# A minibinder against LysW, substitution by substitution

The target is LysW, a small, acidic carrier protein of lysine biosynthesis.

Target sequence: MQVRYFILSENKFNMLKTECPVCGADVELNDGTVKGELLECGECGTELEVINLDPLSLAEAPKEEEDWGE

Starting binder, 75 residues long: SRKAMIELMKKIAVKELKRIIIERMKAKIRRVVAEARQNGSMAGAARAIERIREEIKEEFKRRKKVVIAAIEALQ

The site on LysW includes a loop from N30 to K35, strand residues G36, E37, L38, E47 and E49, and a tail from A61 to E70, where W68 sits among acidic side chains. The binder faces it with two helices joined by a loop.

All structures and binding changes here are computational predictions rather than experimental observations. Each mutant is compared with its parent, the best design up to that point.

## The target-facing sides of both helices

Problem: What do R37E in helix 1 and A46L in helix 2 do together?

Solution: They are predicted to diminish binding greatly. In the parent, binder R37 forms a salt bridge with target E37 and a hydrogen bond to the target's D31 backbone, while binder A46 grazes target V34 and K35. The mutant cannot be placed reliably. Charge repulsion or crowding by leucine could be responsible, and the pair is discarded.

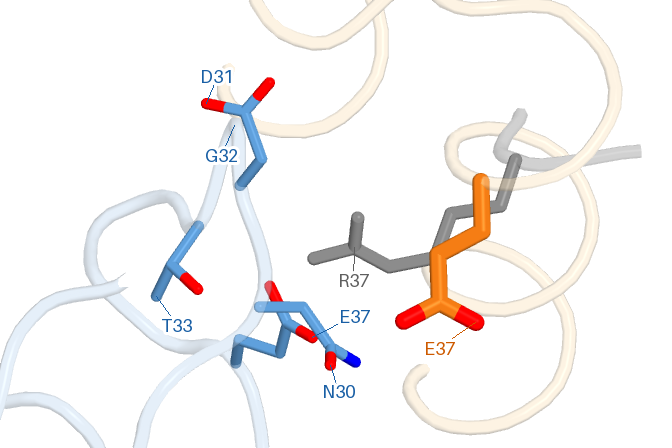
R37E is laid onto the parent's pose near target D31 and E37, with the old side chain gray, the new one orange and target residues blue. The close-ups each come from a single predicted structure, whose polar contacts are dashed; the description keeps to bonds found in a majority of the models.

Problem: How does the helix 1 substitution I29Y fare?

Solution: Predicted affinity decreases sharply. The isoleucine rests against target L38, whereas tyrosine leaves no dependable binding mode. Its ring may be too large for the space over the strand, so I29 stays.

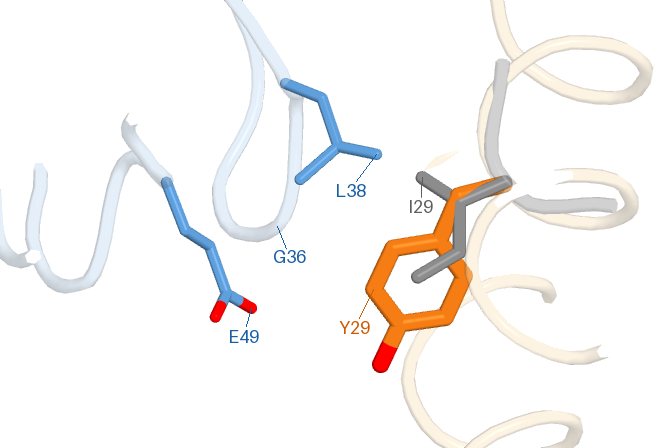
I29Y is shown with target G36, L38 and E49.

Problem: What happens when I22E puts an acid in helix 1?

Solution: The mutant ranks far worse and is dropped. Isoleucine touches target P62, K63, E64 and W68, but glutamate keeps only P62 and W68. Binder K15 and K18 also lose their hold on target E64. A negative charge probably suits this acidic tail poorly.

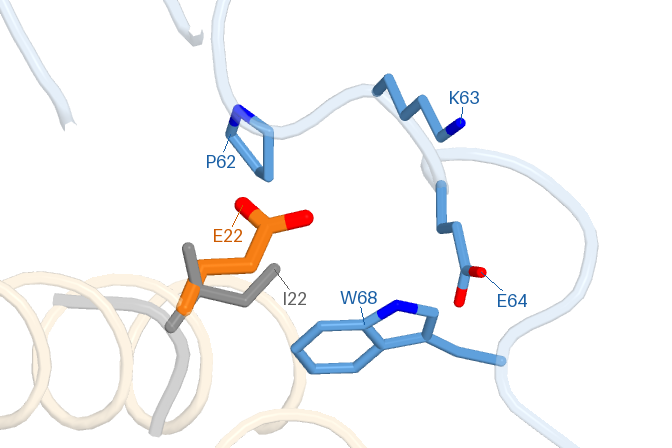
I22E appears beside target P62, K63, E64 and W68.

Problem: What follows from two aromatic substitutions in helix 2, R53F and K57W?

Solution: There is a large predicted loss. In the parent, R53 pairs with target E49 and E66, and K57 lies against target W68. The mutant's placement is uncertain. Removing two positive charges and adding bulk are both plausible causes, and neither substitution is kept.

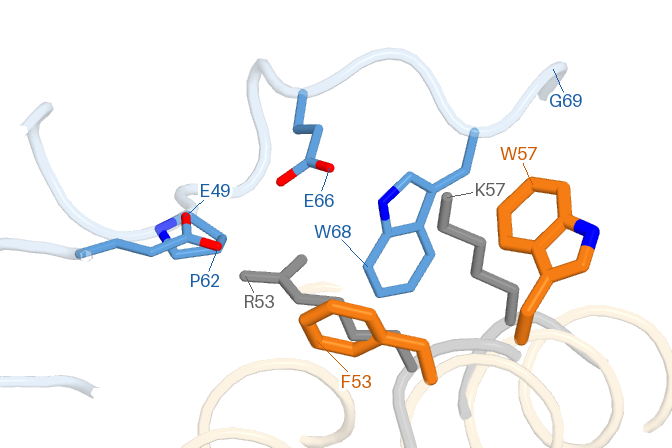
R53F and K57W are laid onto the parent's pose near target E49, E66 and W68.

Problem: How does I29L in helix 1 combine with I49S in helix 2?

Solution: Predicted binding is much weaker, and the parent stands. Binder I29 covers target L38 and binder I49 covers target G36, but the mutant has no trustworthy pose. Serine may leave the glycine uncovered, or leucine's different branching may fit badly. The pairing cannot separate these effects.

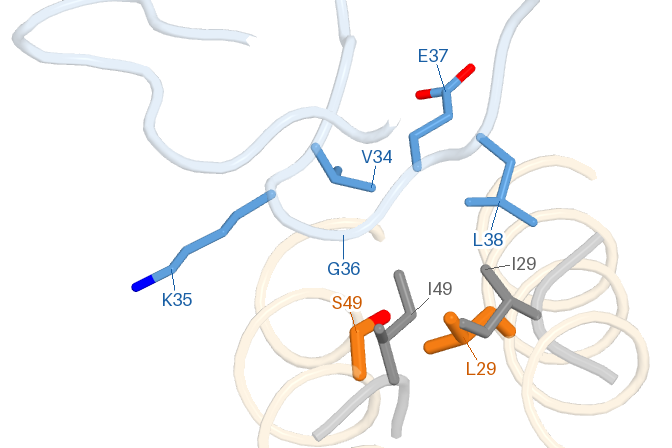
I49S and I29L are shown along target V34 to L38.

## Along helix 2

Problem: Does V66K change the prediction?

Solution: Predicted affinity is essentially unchanged. Neither valine nor lysine makes a lasting contact with the target, so the added charge seems too remote to matter. The parent keeps V66.

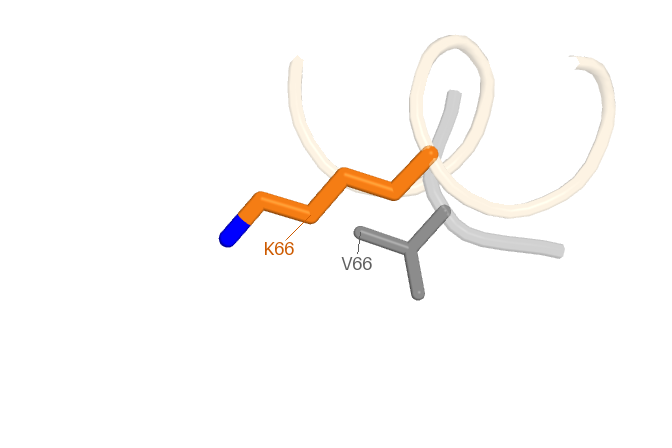
V66K is shown with no target residue near enough to draw.

Problem: What is the effect of K61H together with K64R?

Solution: The pair is predicted to boost binding, and this mutant becomes the parent. The two lysines only brush target W68 and E70, respectively. Now binder H61 hydrogen-bonds to the backbone of target W68, and binder R64 settles against target E70. Closer contact with the end of the tail is a likely reason, though neither substitution can take the credit alone.

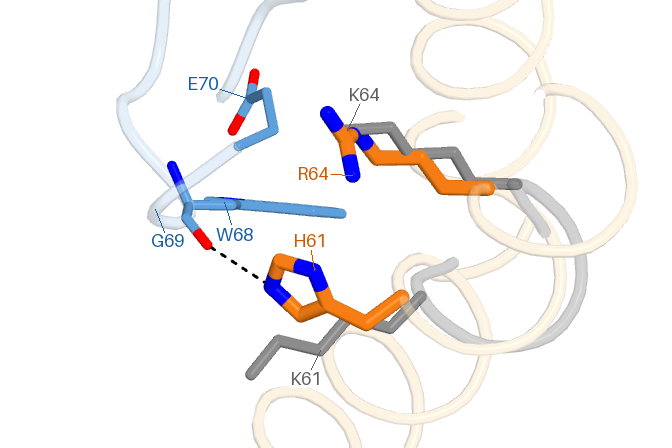
K61H and K64R appear with target W68, G69 and E70.

Problem: What does removing a methyl group with A46G do?

Solution: The mutant ranks about level with the parent and is not adopted. Alanine lightly touches target V34 and K35, and glycine retains a faint contact with V34. The methyl group appears to contribute little.

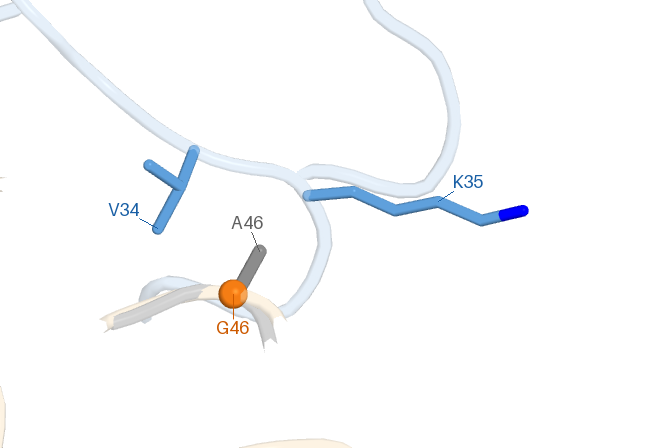
A46G is shown beside target V34 and K35.

## Around the turn between the helices

Problem: How does R37V, near the end of helix 1, compare with the parent?

Solution: Predicted affinity decreases, so arginine stays. It lies against target N30, hydrogen-bonds to the target's D31 backbone and pairs with target E37. Valine makes no persistent contact, presumably because it lacks both the reach and the charge.

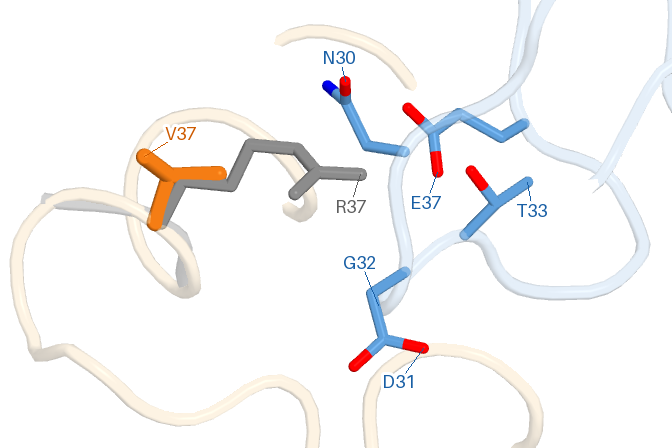
R37V is shown near target N30, D31 and E37.

Problem: What about R37A at the same position?

Solution: This too is a predicted loss and is set aside. Alanine gives up all of arginine's contacts. In addition, binder A45 parts from target V34, and binder R53 from target E66, which suggests a shift in how helix 2 sits.

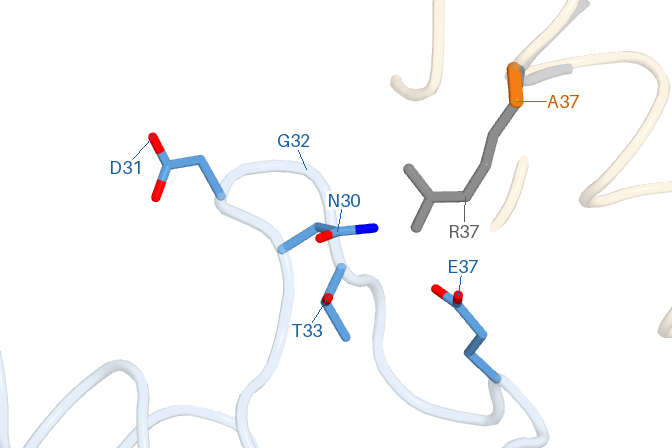
R37A appears with target N30 to T33 and E37.

Problem: How does the interface respond to I49Y in helix 2?

Solution: Predicted binding is far weaker. Isoleucine lies over target G36, while the tyrosine mutant finds no convincing pose. Because glycine has no side chain, the helix may sit too close to the strand to admit a ring. I49 remains.

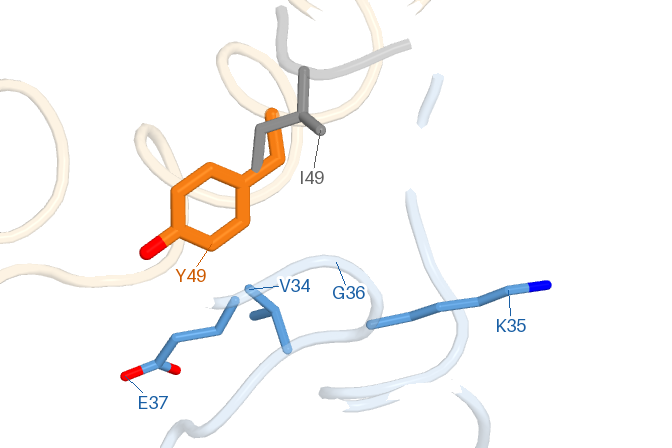
I49Y is shown with target V34, K35, G36 and E37.

Problem: What does A45D do at the start of helix 2?

Solution: It is predicted to diminish binding markedly and is rejected. Aspartate touches target V34, as alanine does, but binder M42 loses that same partner and binder R37 loses target N30 and D31. A charged group against the nonpolar valine may push this end of the binder off the target's loop.

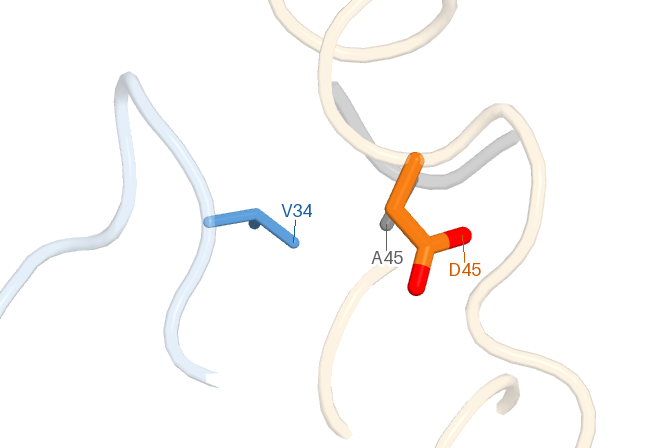
A45D appears next to target V34.

Problem: What results from combining I29M and R37H in helix 1?

Solution: The mutant ranks worse, leaving the parent in place. Methionine preserves the contact with target L38. Histidine touches target G32 in place of arginine's contacts with N30, D31 and E37, and binder H61 gains target G69. Losing arginine could explain the result, as with R37V and R37A, but a contribution from methionine cannot be excluded.

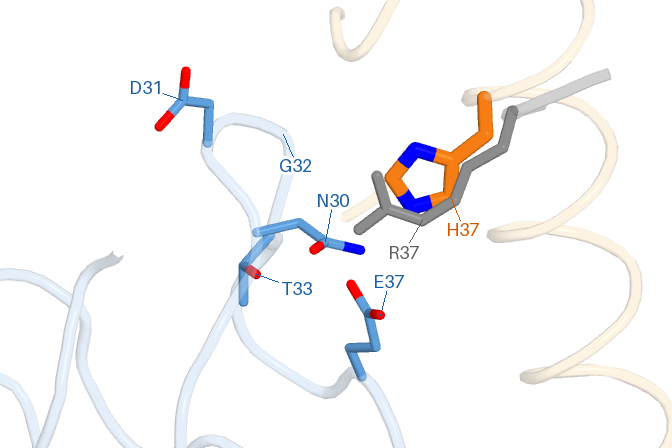
R37H is shown near target N30, D31, G32 and E37.

## Facing the target's strands and tail

Problem: What comes of placing an aromatic ring in helix 1 with I22Y?

Solution: The mutant ranks far worse, so the parent keeps I22. Isoleucine rests against target P62, K63, E64 and W68. Tyrosine trades target E64 for E65 and adds a hydrogen bond to the target's P62 backbone. However, binder K18 loses its hydrogen bonds to the backbone of target E64 and E66, along with its contact with target W68. The larger side chain may push the tail away from that lysine.

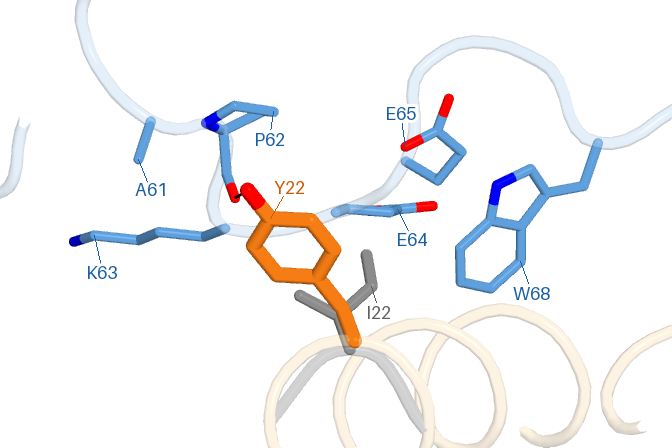
I22Y is shown with target A61 to E65 and W68.

Problem: What happens when R53K exchanges one basic residue for another in helix 2?

Solution: Predicted affinity increases, and R53K joins the parent. Arginine forms salt bridges with target E49 and E66, whereas lysine keeps only the one with E49. The charge still complements the site, but the contacts do not explain the improvement.

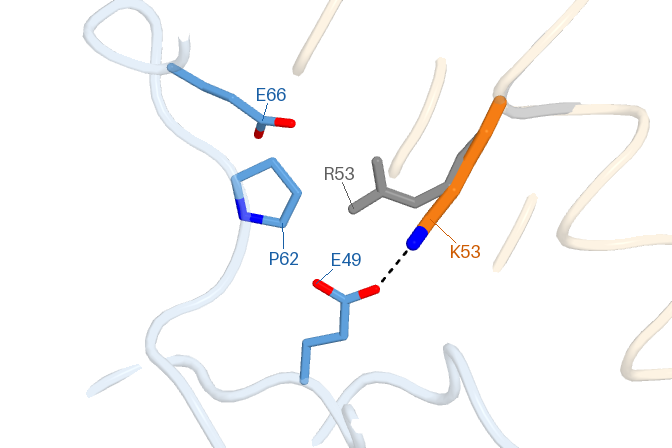
R53K is shown with target E49, P62 and E66.

Problem: How does I49F fare in helix 2?

Solution: It brings a large predicted loss and is not kept. Isoleucine contacts target G36 alone, while phenylalanine spreads over target V34 to E37. Meanwhile, binder R37 loses its hydrogen bond to target D31, and binder A45 leaves target V34. The ring seems to gain contacts by displacing its neighbours, consistent with the crowding inferred for I49Y.

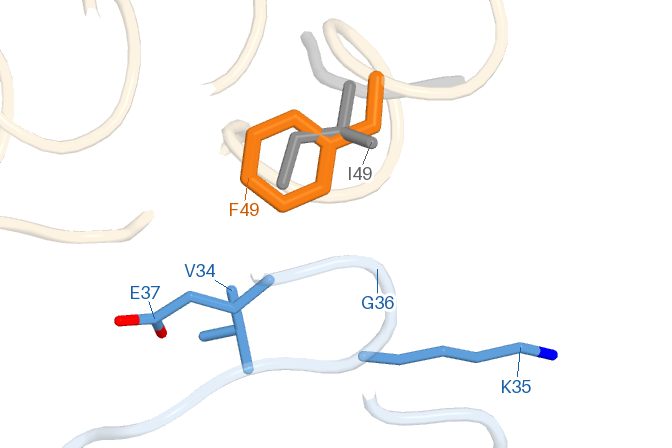
I49F appears along target V34 to E37.

Problem: What is the effect of I56S in the middle of helix 2?

Solution: There is a predicted gain, and this mutant becomes the parent. Isoleucine presses on target W68, which serine only skims. Binder K18 also stops resting on target E70, though their salt bridge remains, and binder K26 loses its contacts with target P62. A smaller side chain might let the tail settle more easily, but the contacts themselves do not account for the result.

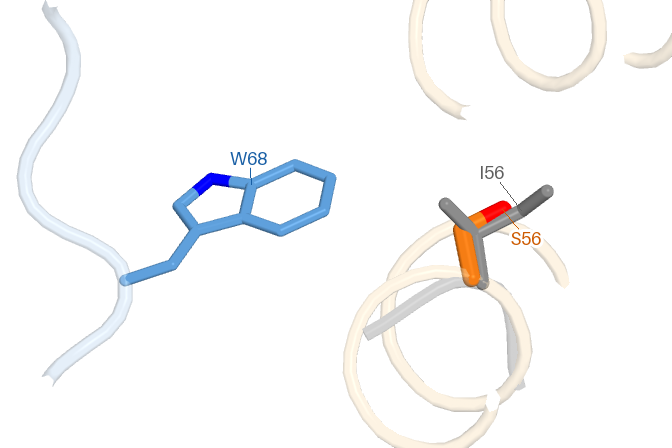
I56S is shown beside target W68.

Problem: What does neutralizing a helix 1 charge with K18Q do?

Solution: Predicted affinity decreases steeply, so lysine stays. Binder K18 hydrogen-bonds to the backbone of target E64 and E66, lies against E64 and W68, and pairs with E70. Glutamine retains only the E66 hydrogen bond and the packing against E64. Binder I22 loses target E64, although binder K26 regains its bond to target P62. Lysine's charged tip probably gathers the acidic tail around it.

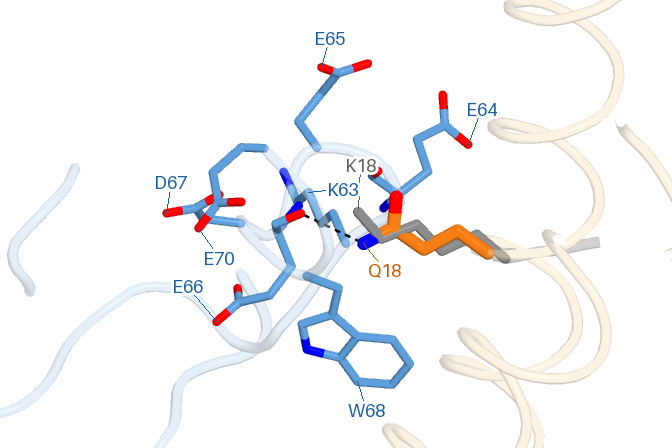
K18Q appears with target E64, E66, W68 and E70.

## The whole interface

The best design carries R53K, I56S, K61H and K64R. It ranks far better than the start, and its interface is predicted with confidence.

Final sequence: SRKAMIELMKKIAVKELKRIIIERMKAKIRRVVAEARQNGSMAGAARAIERIKEESKEEFHRRRKVVIAAIEALQ

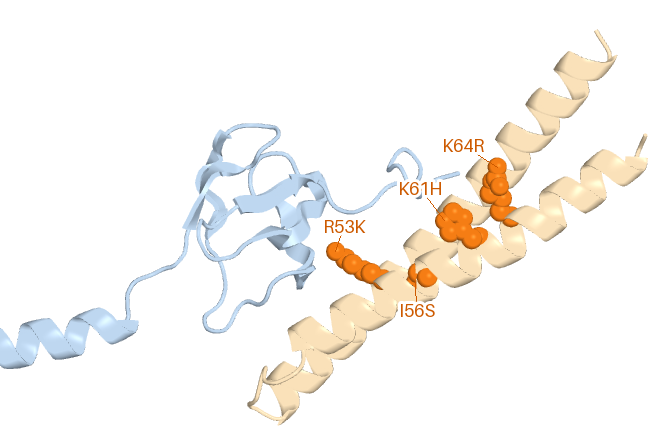
The final complex is shown with the target pale blue, the binder pale orange and side chains that differ from the start as orange spheres.

The predictions favor basic residues that reach specific partners on LysW. Binder K18 holds the tail, binder R37 reaches both the target's loop and target E37, and lysine is preferred to arginine at position 53, opposite target E49. Binder K26 and R30 both pair with target E47, though neither is varied here. Binder H61 and R64 are favored as a pair at the end of the tail.

Among these charges, the predictions favor compact nonpolar side chains: binder I22 against target P62 and W68, I29 on target L38, A45 on target V34 and I49 over target G36. At binder position 56, serine is preferred to isoleucine despite making less contact.

The predictions disfavor aromatic rings at binder positions 22, 29 and 49, acids at 22 and 45, and the loss of positive charge at 18 or 37. Added contacts are a poor guide to predicted affinity when they come at the expense of neighbouring ones.